# Shaping a minibinder against an ImmA/IrrE peptidase

A tryptophan in a loop, offering a broad aromatic face and a hydrogen-bond donor, is the landmark of this site. The target is an ImmA/IrrE family metallo-endopeptidase from Schleiferilactobacillus harbinensis, and the binder has 64 residues. Every structure and outcome here is computed, and none is measured.

Target sequence: MNSDLLDYLLGVAWDNGIGYKLTPMDDDHWLPVYLPTHNLIIINTNWYISQQIPLQLAHEIGHALNGDSEYEYQACFSASSKVENEATRRGLELIIPHVYENIEPCDANYQHFMEALAIPSHYTSMVVGIIDNFFIEREN

Starting binder: MLSEDIQRYIRFLLKTYFDYAGVDPDDFDEQFEKMLKRAEESGVKSIETVPSVLDSFVEDMDNQ

The predicted pose of the binder on its target:
Amino acid sequence: MNSDLLDYLLGVAWDNGIGYKLTPMDDDHWLPVYLPTHNLIIINTNWYISQQIPLQLAHEIGHALNGDSEYEYQACFSASSKVENEATRRGLELIIPHVYENIEPCDANYQHFMEALAIPSHYTSMVVGIIDNFFIEREN
Amino acid sequence: MLSEDIQRYIRFLLKTYFDYAGVDPDDFDEQFEKMLKRAEESGVKSIETVPSVLDSFVEDMDNQ
Repeated sequence: MNSDLLDYLLGVAWDNGIGYKLTPMDDDHWLPVYLPTHNLIIINTNWYISQQIPLQLAHEIGHALNGDSEYEYQACFSASSKVENEATRRGLELIIPHVYENIEPCDANYQHFMEALAIPSHYTSMVVGIIDNFFIEREN
Repeated sequence: MLSEDIQRYIRFLLKTYFDYAGVDPDDFDEQFEKMLKRAEESGVKSIETVPSVLDSFVEDMDNQ
């Protein structure tokens, strides 16, 4: 587990008034939780793929920063998928600038980044897009 | 009937909330039974649907 990345993400939660509990749950497959009414994130530190924990935390922070609520889920299943995708996008927008801050574009390796955090491959275009935008913004 | 895995998950999450919010632990057993009834009435069949029911439940609990 990358403790520097986790510390960074917890700092983001703290700075934004998001409550959090990192706790070893009784089952290593129990999912992370976001409780919108209390702005509280609960993360399973026993999660069976420990490399995924930073993105799990960032994803829940993404829900909090996006202001997601049950009222906004009143649409069909596809609207629910969109909300989850945007939470992941927001989470990656937190992670990528931190991880890449001292990396030159010629040394960037998105596949290595995705493998290190066990990021599902269907997020490849999202990851690459965010990395590309990061380098563009840094150059300007 | 809620599966034992779902009941264990509910118990864990509710206890975690009690610790976070400083709720009187003497109330836990009563609130746990009420939460189980709420989850059954909501048709909970899987762990991924528990958090939204729990969030609603603890909001109602805080407003009592």

Binder helix 1 runs from that tryptophan, target W30, across neighboring strands, while helix 3 follows target L31 through H38. Each round mutates the best design so far and is compared with it. Mutations are always in the binder, and the residues they contact are the target's.

## 1. What do R8K and T16D do?

In helix 1, R8 rests against target W30, and T16 against K21 and I42. The double mutant ranks worse, with no reliable pose. Aspartate may be uncomfortable beside nonpolar I42, but the two effects cannot be separated.

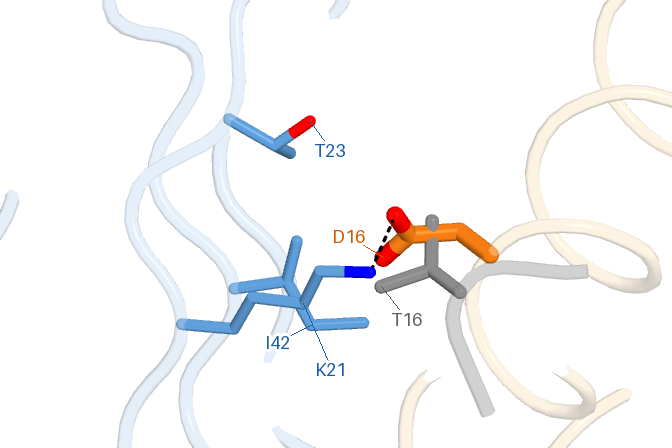
T16D near target K21, T23 and I42, with the old side chain gray, the new one orange and the target's residues blue. Throughout, dashed lines are the polar contacts of just the one model drawn; the text goes by what most predictions agree on, which may be fewer bonds.

## 2. How does Y9R fare?

Y9, in helix 1, packs on target W30 and hydrogen-bonds to the L31 backbone. Predicted affinity falls with arginine. Both contacts survive, so they do not explain the drop; a rigid ring may simply fit better.

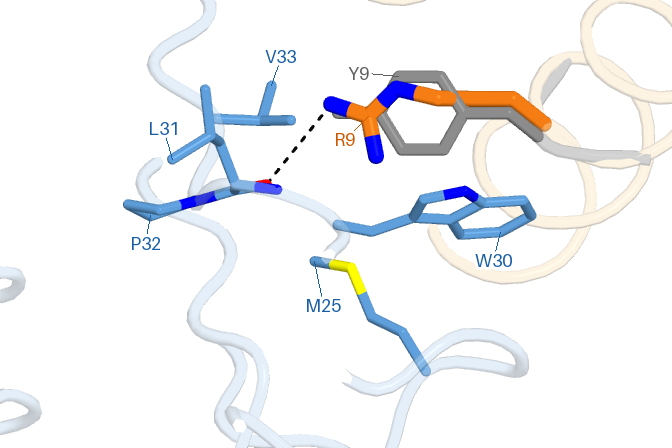
Y9R beside target W30 and L31.

## 3. What follows from E59W?

E59, in helix 3, leans on target T37. The ranking is essentially unchanged, and the mutation is not kept. Tryptophan also touches T37, while binder D62 loses its hydrogen bond to target H38.

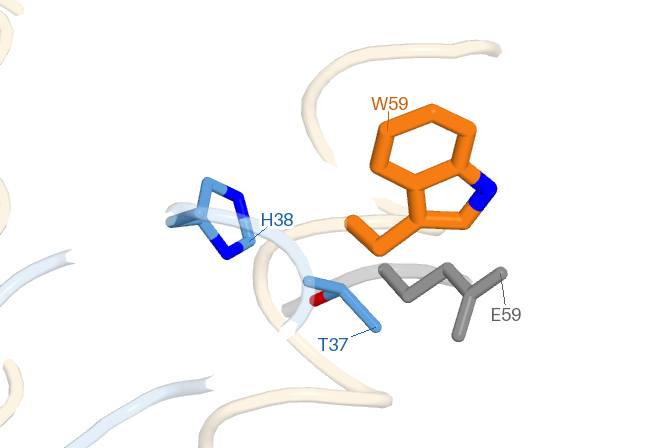
E59W beside target T37 and H38.

## 4. How do L13F and D55T perform?

L13, in helix 1, contacts target V33. D55, in helix 3, lies against L35, P36 and T37, hydrogen-bonding to the backbone and side chain of T37. The pair is strongly disfavored by the calculation and yields no dependable pose. Crowding at V33 or disrupted bonds to T37 could be responsible.

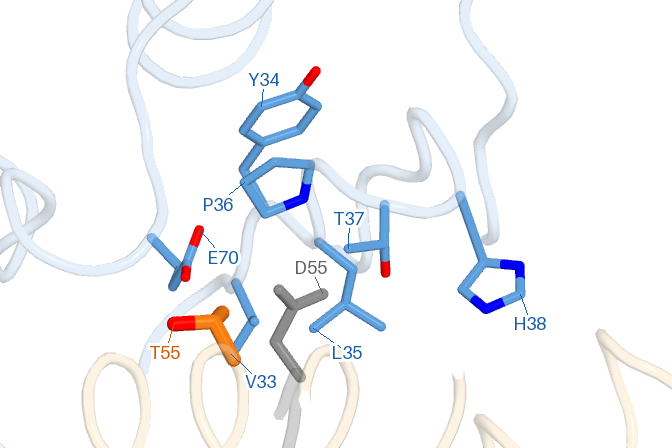
D55T near target L35, P36 and T37.

## 5. What about I47V with D55Y?

I47, in helix 3, packs on target W30 and L31, and D55 bonds to T37. This design ranks lower, and its placement is uncertain. Valine offers less nonpolar surface and tyrosine cannot mimic a compact carboxylate, so either may contribute.

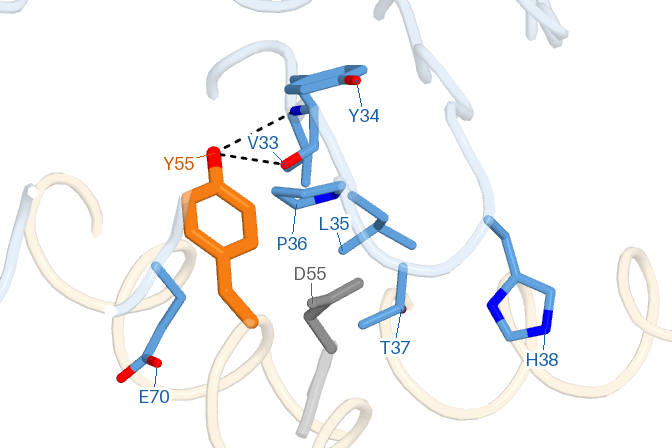
D55Y near target L35, P36 and T37.

## 6. What does D5N change?

D5, in helix 1, only grazes target W30. The mutation is predicted to boost binding greatly and is carried forward. N5 hydrogen-bonds to W30, and removing a negative charge near target D27 probably helps too. The gain comes even though binder E59 now approaches the like-charged target E70.

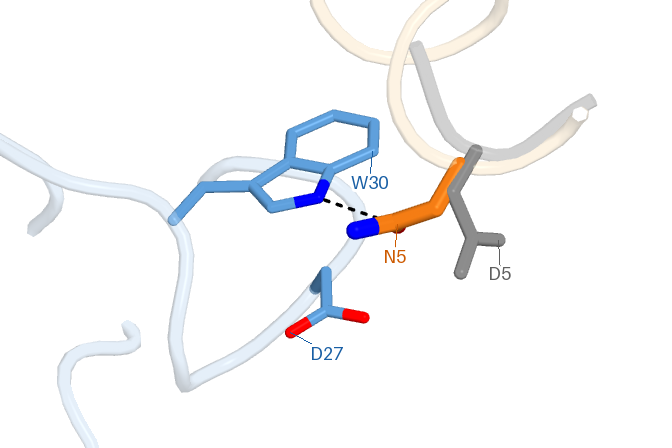
D5N beside target D27 and W30.

## 7. Where do N5E and S52R lead?

N5 bonds to target W30, while S52, in helix 3, brushes E70. The combination ranks worse. E5 keeps the bond but places a negative charge near D27, and R52 scarcely reaches Y71 and Q74. Binder Y9 loses its backbone bond and I47 its packing, which may outweigh new contacts such as a salt bridge from binder D19 to target K21.

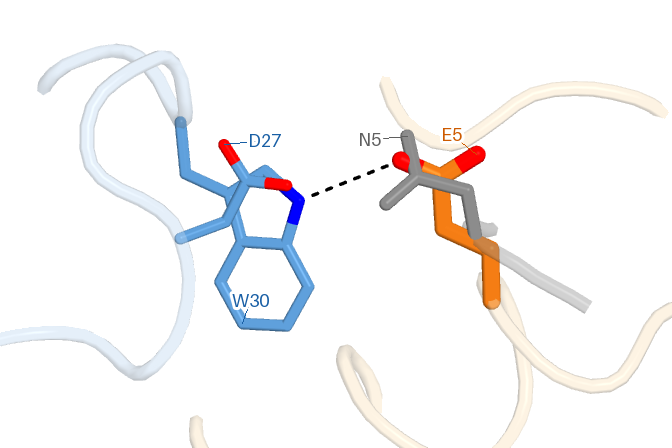
N5E beside target D27 and W30.

## 8. How do N5W and P51M compare?

N5 bonds to target W30, and P51, in helix 3, sits on V33. Predicted affinity falls sharply. W5 bonds to D27 and packs on D27 and W30, while M51 touches V33, Y34 and Y73. Yet binder I47 leaves W30, suggesting that the added bulk disturbs the fit.

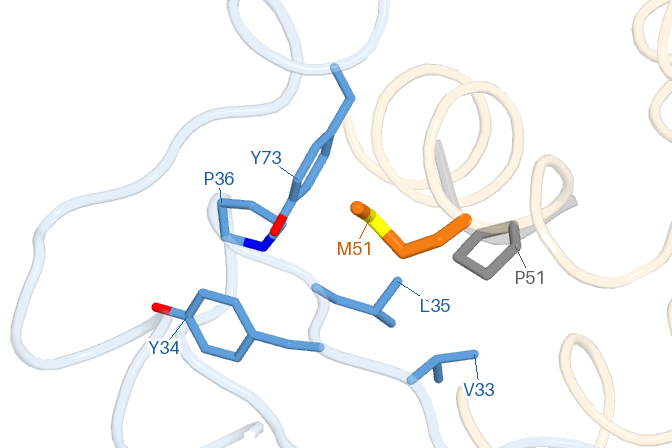
P51M near target V33, Y34 and Y73.

## 9. What is the effect of L54Y?

L54, in helix 3, meets target L35. The mutant ranks far lower, and no convincing pose emerges. A larger ring with a polar tip probably fits poorly where two leucines met.

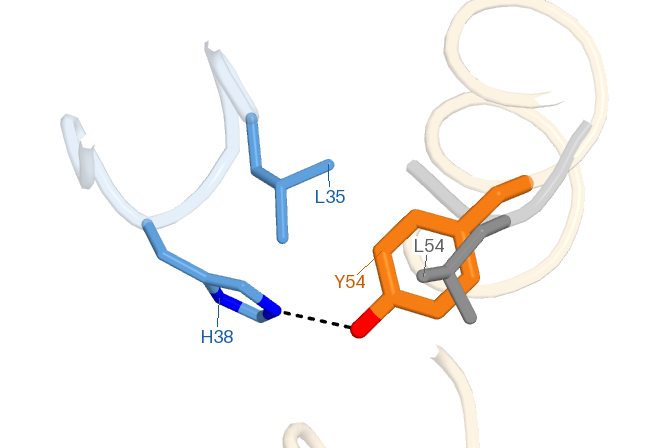
L54Y near target L35 and H38.

## 10. What happens with R8F and S52R?

R8 lies against target W30, and S52 brushes E70. Together the mutations are predicted to diminish binding greatly. R52 packs on E70 and Y73, but F8 hardly touches W30. Binder N5, Y9 and Y17 all lose hydrogen bonds, a plausible cause.

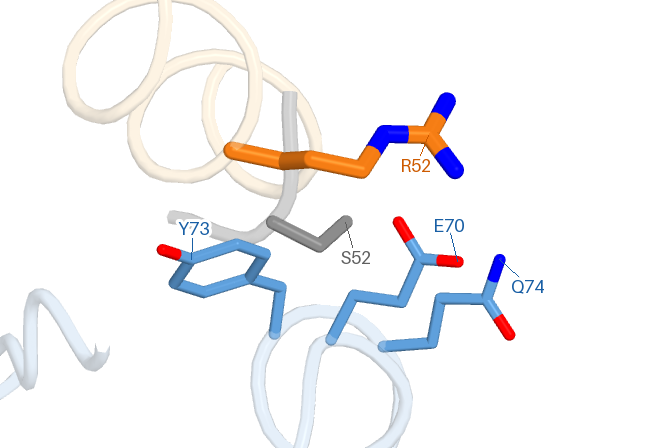
S52R near target E70, Y73 and Q74.

## 11. And R8F alone?

This time only R8, on target W30, changes. The design ranks far worse, so R8F suffices for a large loss. F8 again makes little contact, the N5 and Y9 bonds vanish, and binder I47 leaves target L31. Arginine's long, flexible side chain seems to support the whole arrangement around W30.

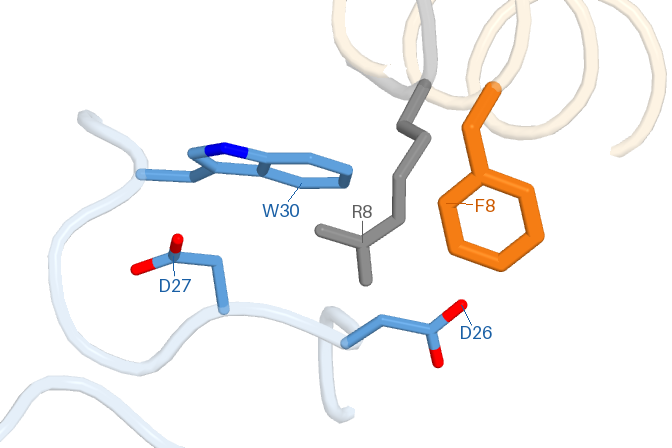
R8F near target D26, D27 and W30.

## 12. How does L13T turn out?

L13 packs on target V33. The calculation disfavors threonine, which only skims V33 and I42. It is likely too short and polar for this hydrophobic patch.

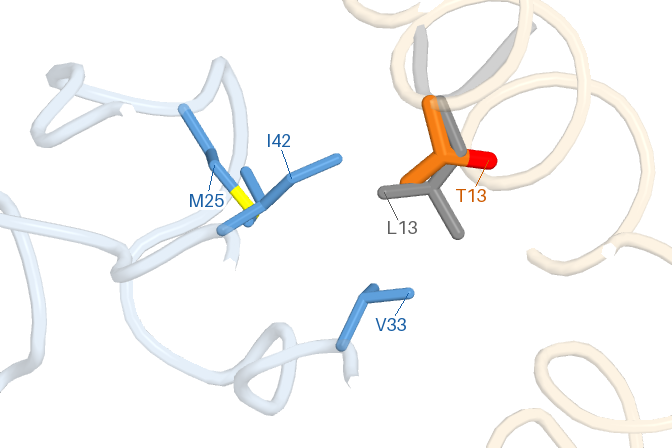
L13T near target M25, V33 and I42.

## 13. What comes of Y17M and P51A?

Y17, in helix 1, packs on and hydrogen-bonds to target H38, while P51 contacts V33. The pair ranks higher, and both mutations are kept. M17 gives up the bond but packs on L35 as well as H38, and A51 still touches V33. Flexible nonpolar packing or alanine's taste for helices could explain the gain; neither is tested alone.

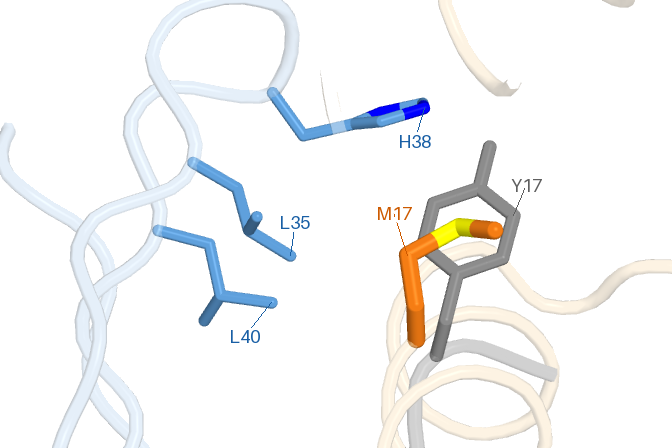
Y17M near target L35, H38 and L40.

## 14. What does N5Q do?

N5 hydrogen-bonds to target W30. With glutamine, predicted affinity drops steeply. Q5 barely reaches W30, and binder I47 and A51 lose their packing, although D55 gains bonds to target H38. One extra methylene apparently misplaces the amide.

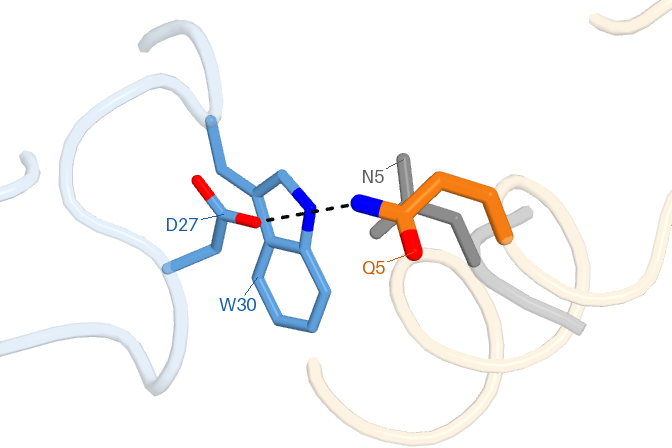
N5Q beside target D27 and W30.

## 15. How do I47D and S52A fare?

I47 covers target W30 and L31, and S52 now rests on Y73. The result ranks much lower. D47 only grazes L31, and A52 has no lasting contact. A charge against nonpolar side chains is a likely cost, though S52A may add to it.

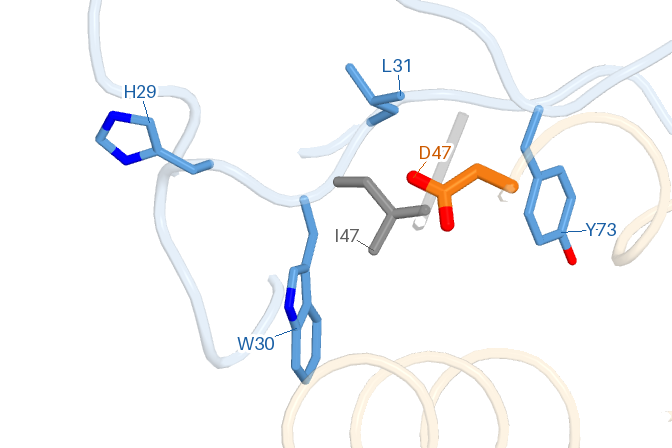
I47D near target W30 and L31.

## 16. What about Y9H with F12M?

Y9 touches target W30 and bonds to the L31 backbone, while F12, in helix 1, spans T23, M25, D26 and W30. The calculation strongly disfavors the pair. H9 loses the bond, M12 loses T23, and binder I47 and A51 come away from the target. Despite new contacts elsewhere, the two original rings seem to seat the binder better.

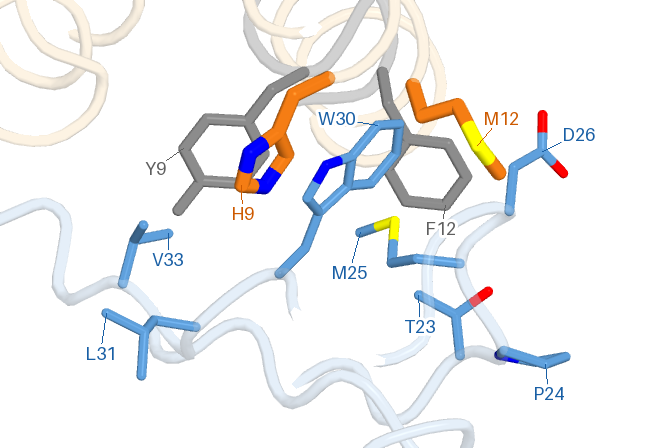
Y9H and F12M near target T23, M25, W30 and L31.

## 17. What follows from I47N and E59V?

I47 packs on target W30 and L31, and E59 sits near the like-charged E70. This variant ranks far worse. Neither new residue holds a steady contact, and binder D62 loses its bond to target H38. Lost hydrophobic packing at 47 may outweigh any relief from repulsion.

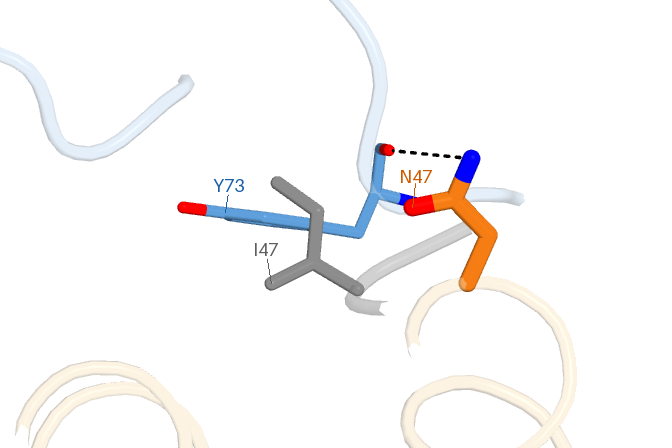
I47N with target Y73, the old binder overlaid on the new pose.

## 18. How does S52P perform?

S52 contacts target Y73. Predicted affinity rises, and the mutation is kept. P52 packs on both E70 and Y73, and binder Y20 gains contact with target G19. Proline's compact ring probably suits the aromatic surface of Y73.

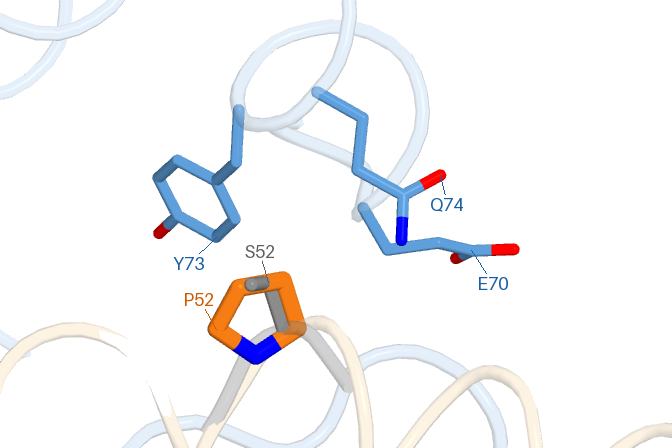
S52P near target E70, Y73 and Q74.

## 19. What do N5D and F12V do?

N5 bonds to target W30, and F12 spreads over T23, M25, D26 and W30. The pair is predicted to diminish binding markedly. D5 loses the bond, and V12 reaches only M25 and W30. Undoing round 6 probably accounts for part of the loss, so valine's share is unclear.

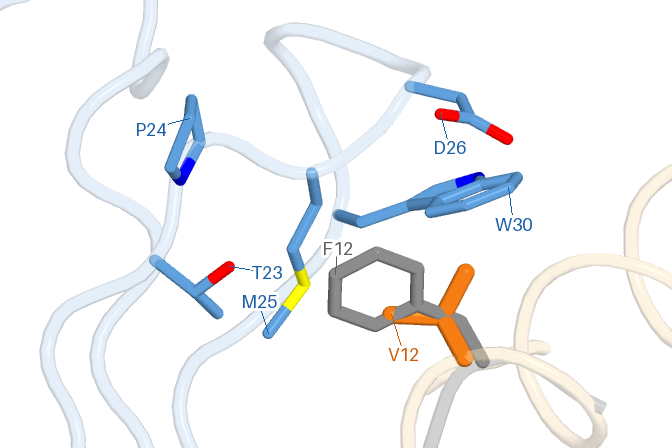
F12V near target T23, M25, D26 and W30.

## What this target wants

The best design overall comes from round 18 and carries D5N, Y17M, P51A and S52P. It ranks far above the start, with a confidently predicted interface.

Final binder: MLSENIQRYIRFLLKTMFDYAGVDPDDFDEQFEKMLKRAEESGVKSIETVAPVLDSFVEDMDNQ

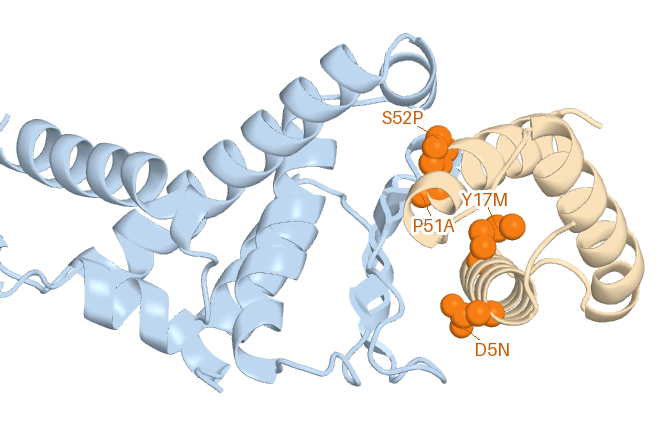
The final complex, with the target pale blue, the binder pale orange and side chains that differ from the start as orange spheres.

Around target W30, the predictions favor a short, neutral asparagine at binder position 5, arginine at 8 and tyrosine at 9. Phenylalanine at 12 and hydrophobic isoleucine at 47 complete the cluster, though both are changed only in pairs.

Along target V33 and L35, they favor leucines at 13 and 54, plus methionine at 17 combined with alanine at 51. Proline at 52 suits target Y73. Aspartate at 55, bonded to target T37, appears worth keeping, again on paired evidence, while position 59 tolerates tryptophan.

The calculations argue against acidic or longer residues at 5, phenylalanine at 8, polar residues at 13 or 47, and tyrosine at 54. Added contacts tend not to pay when the packing and hydrogen bonds around target W30 and L31 are lost.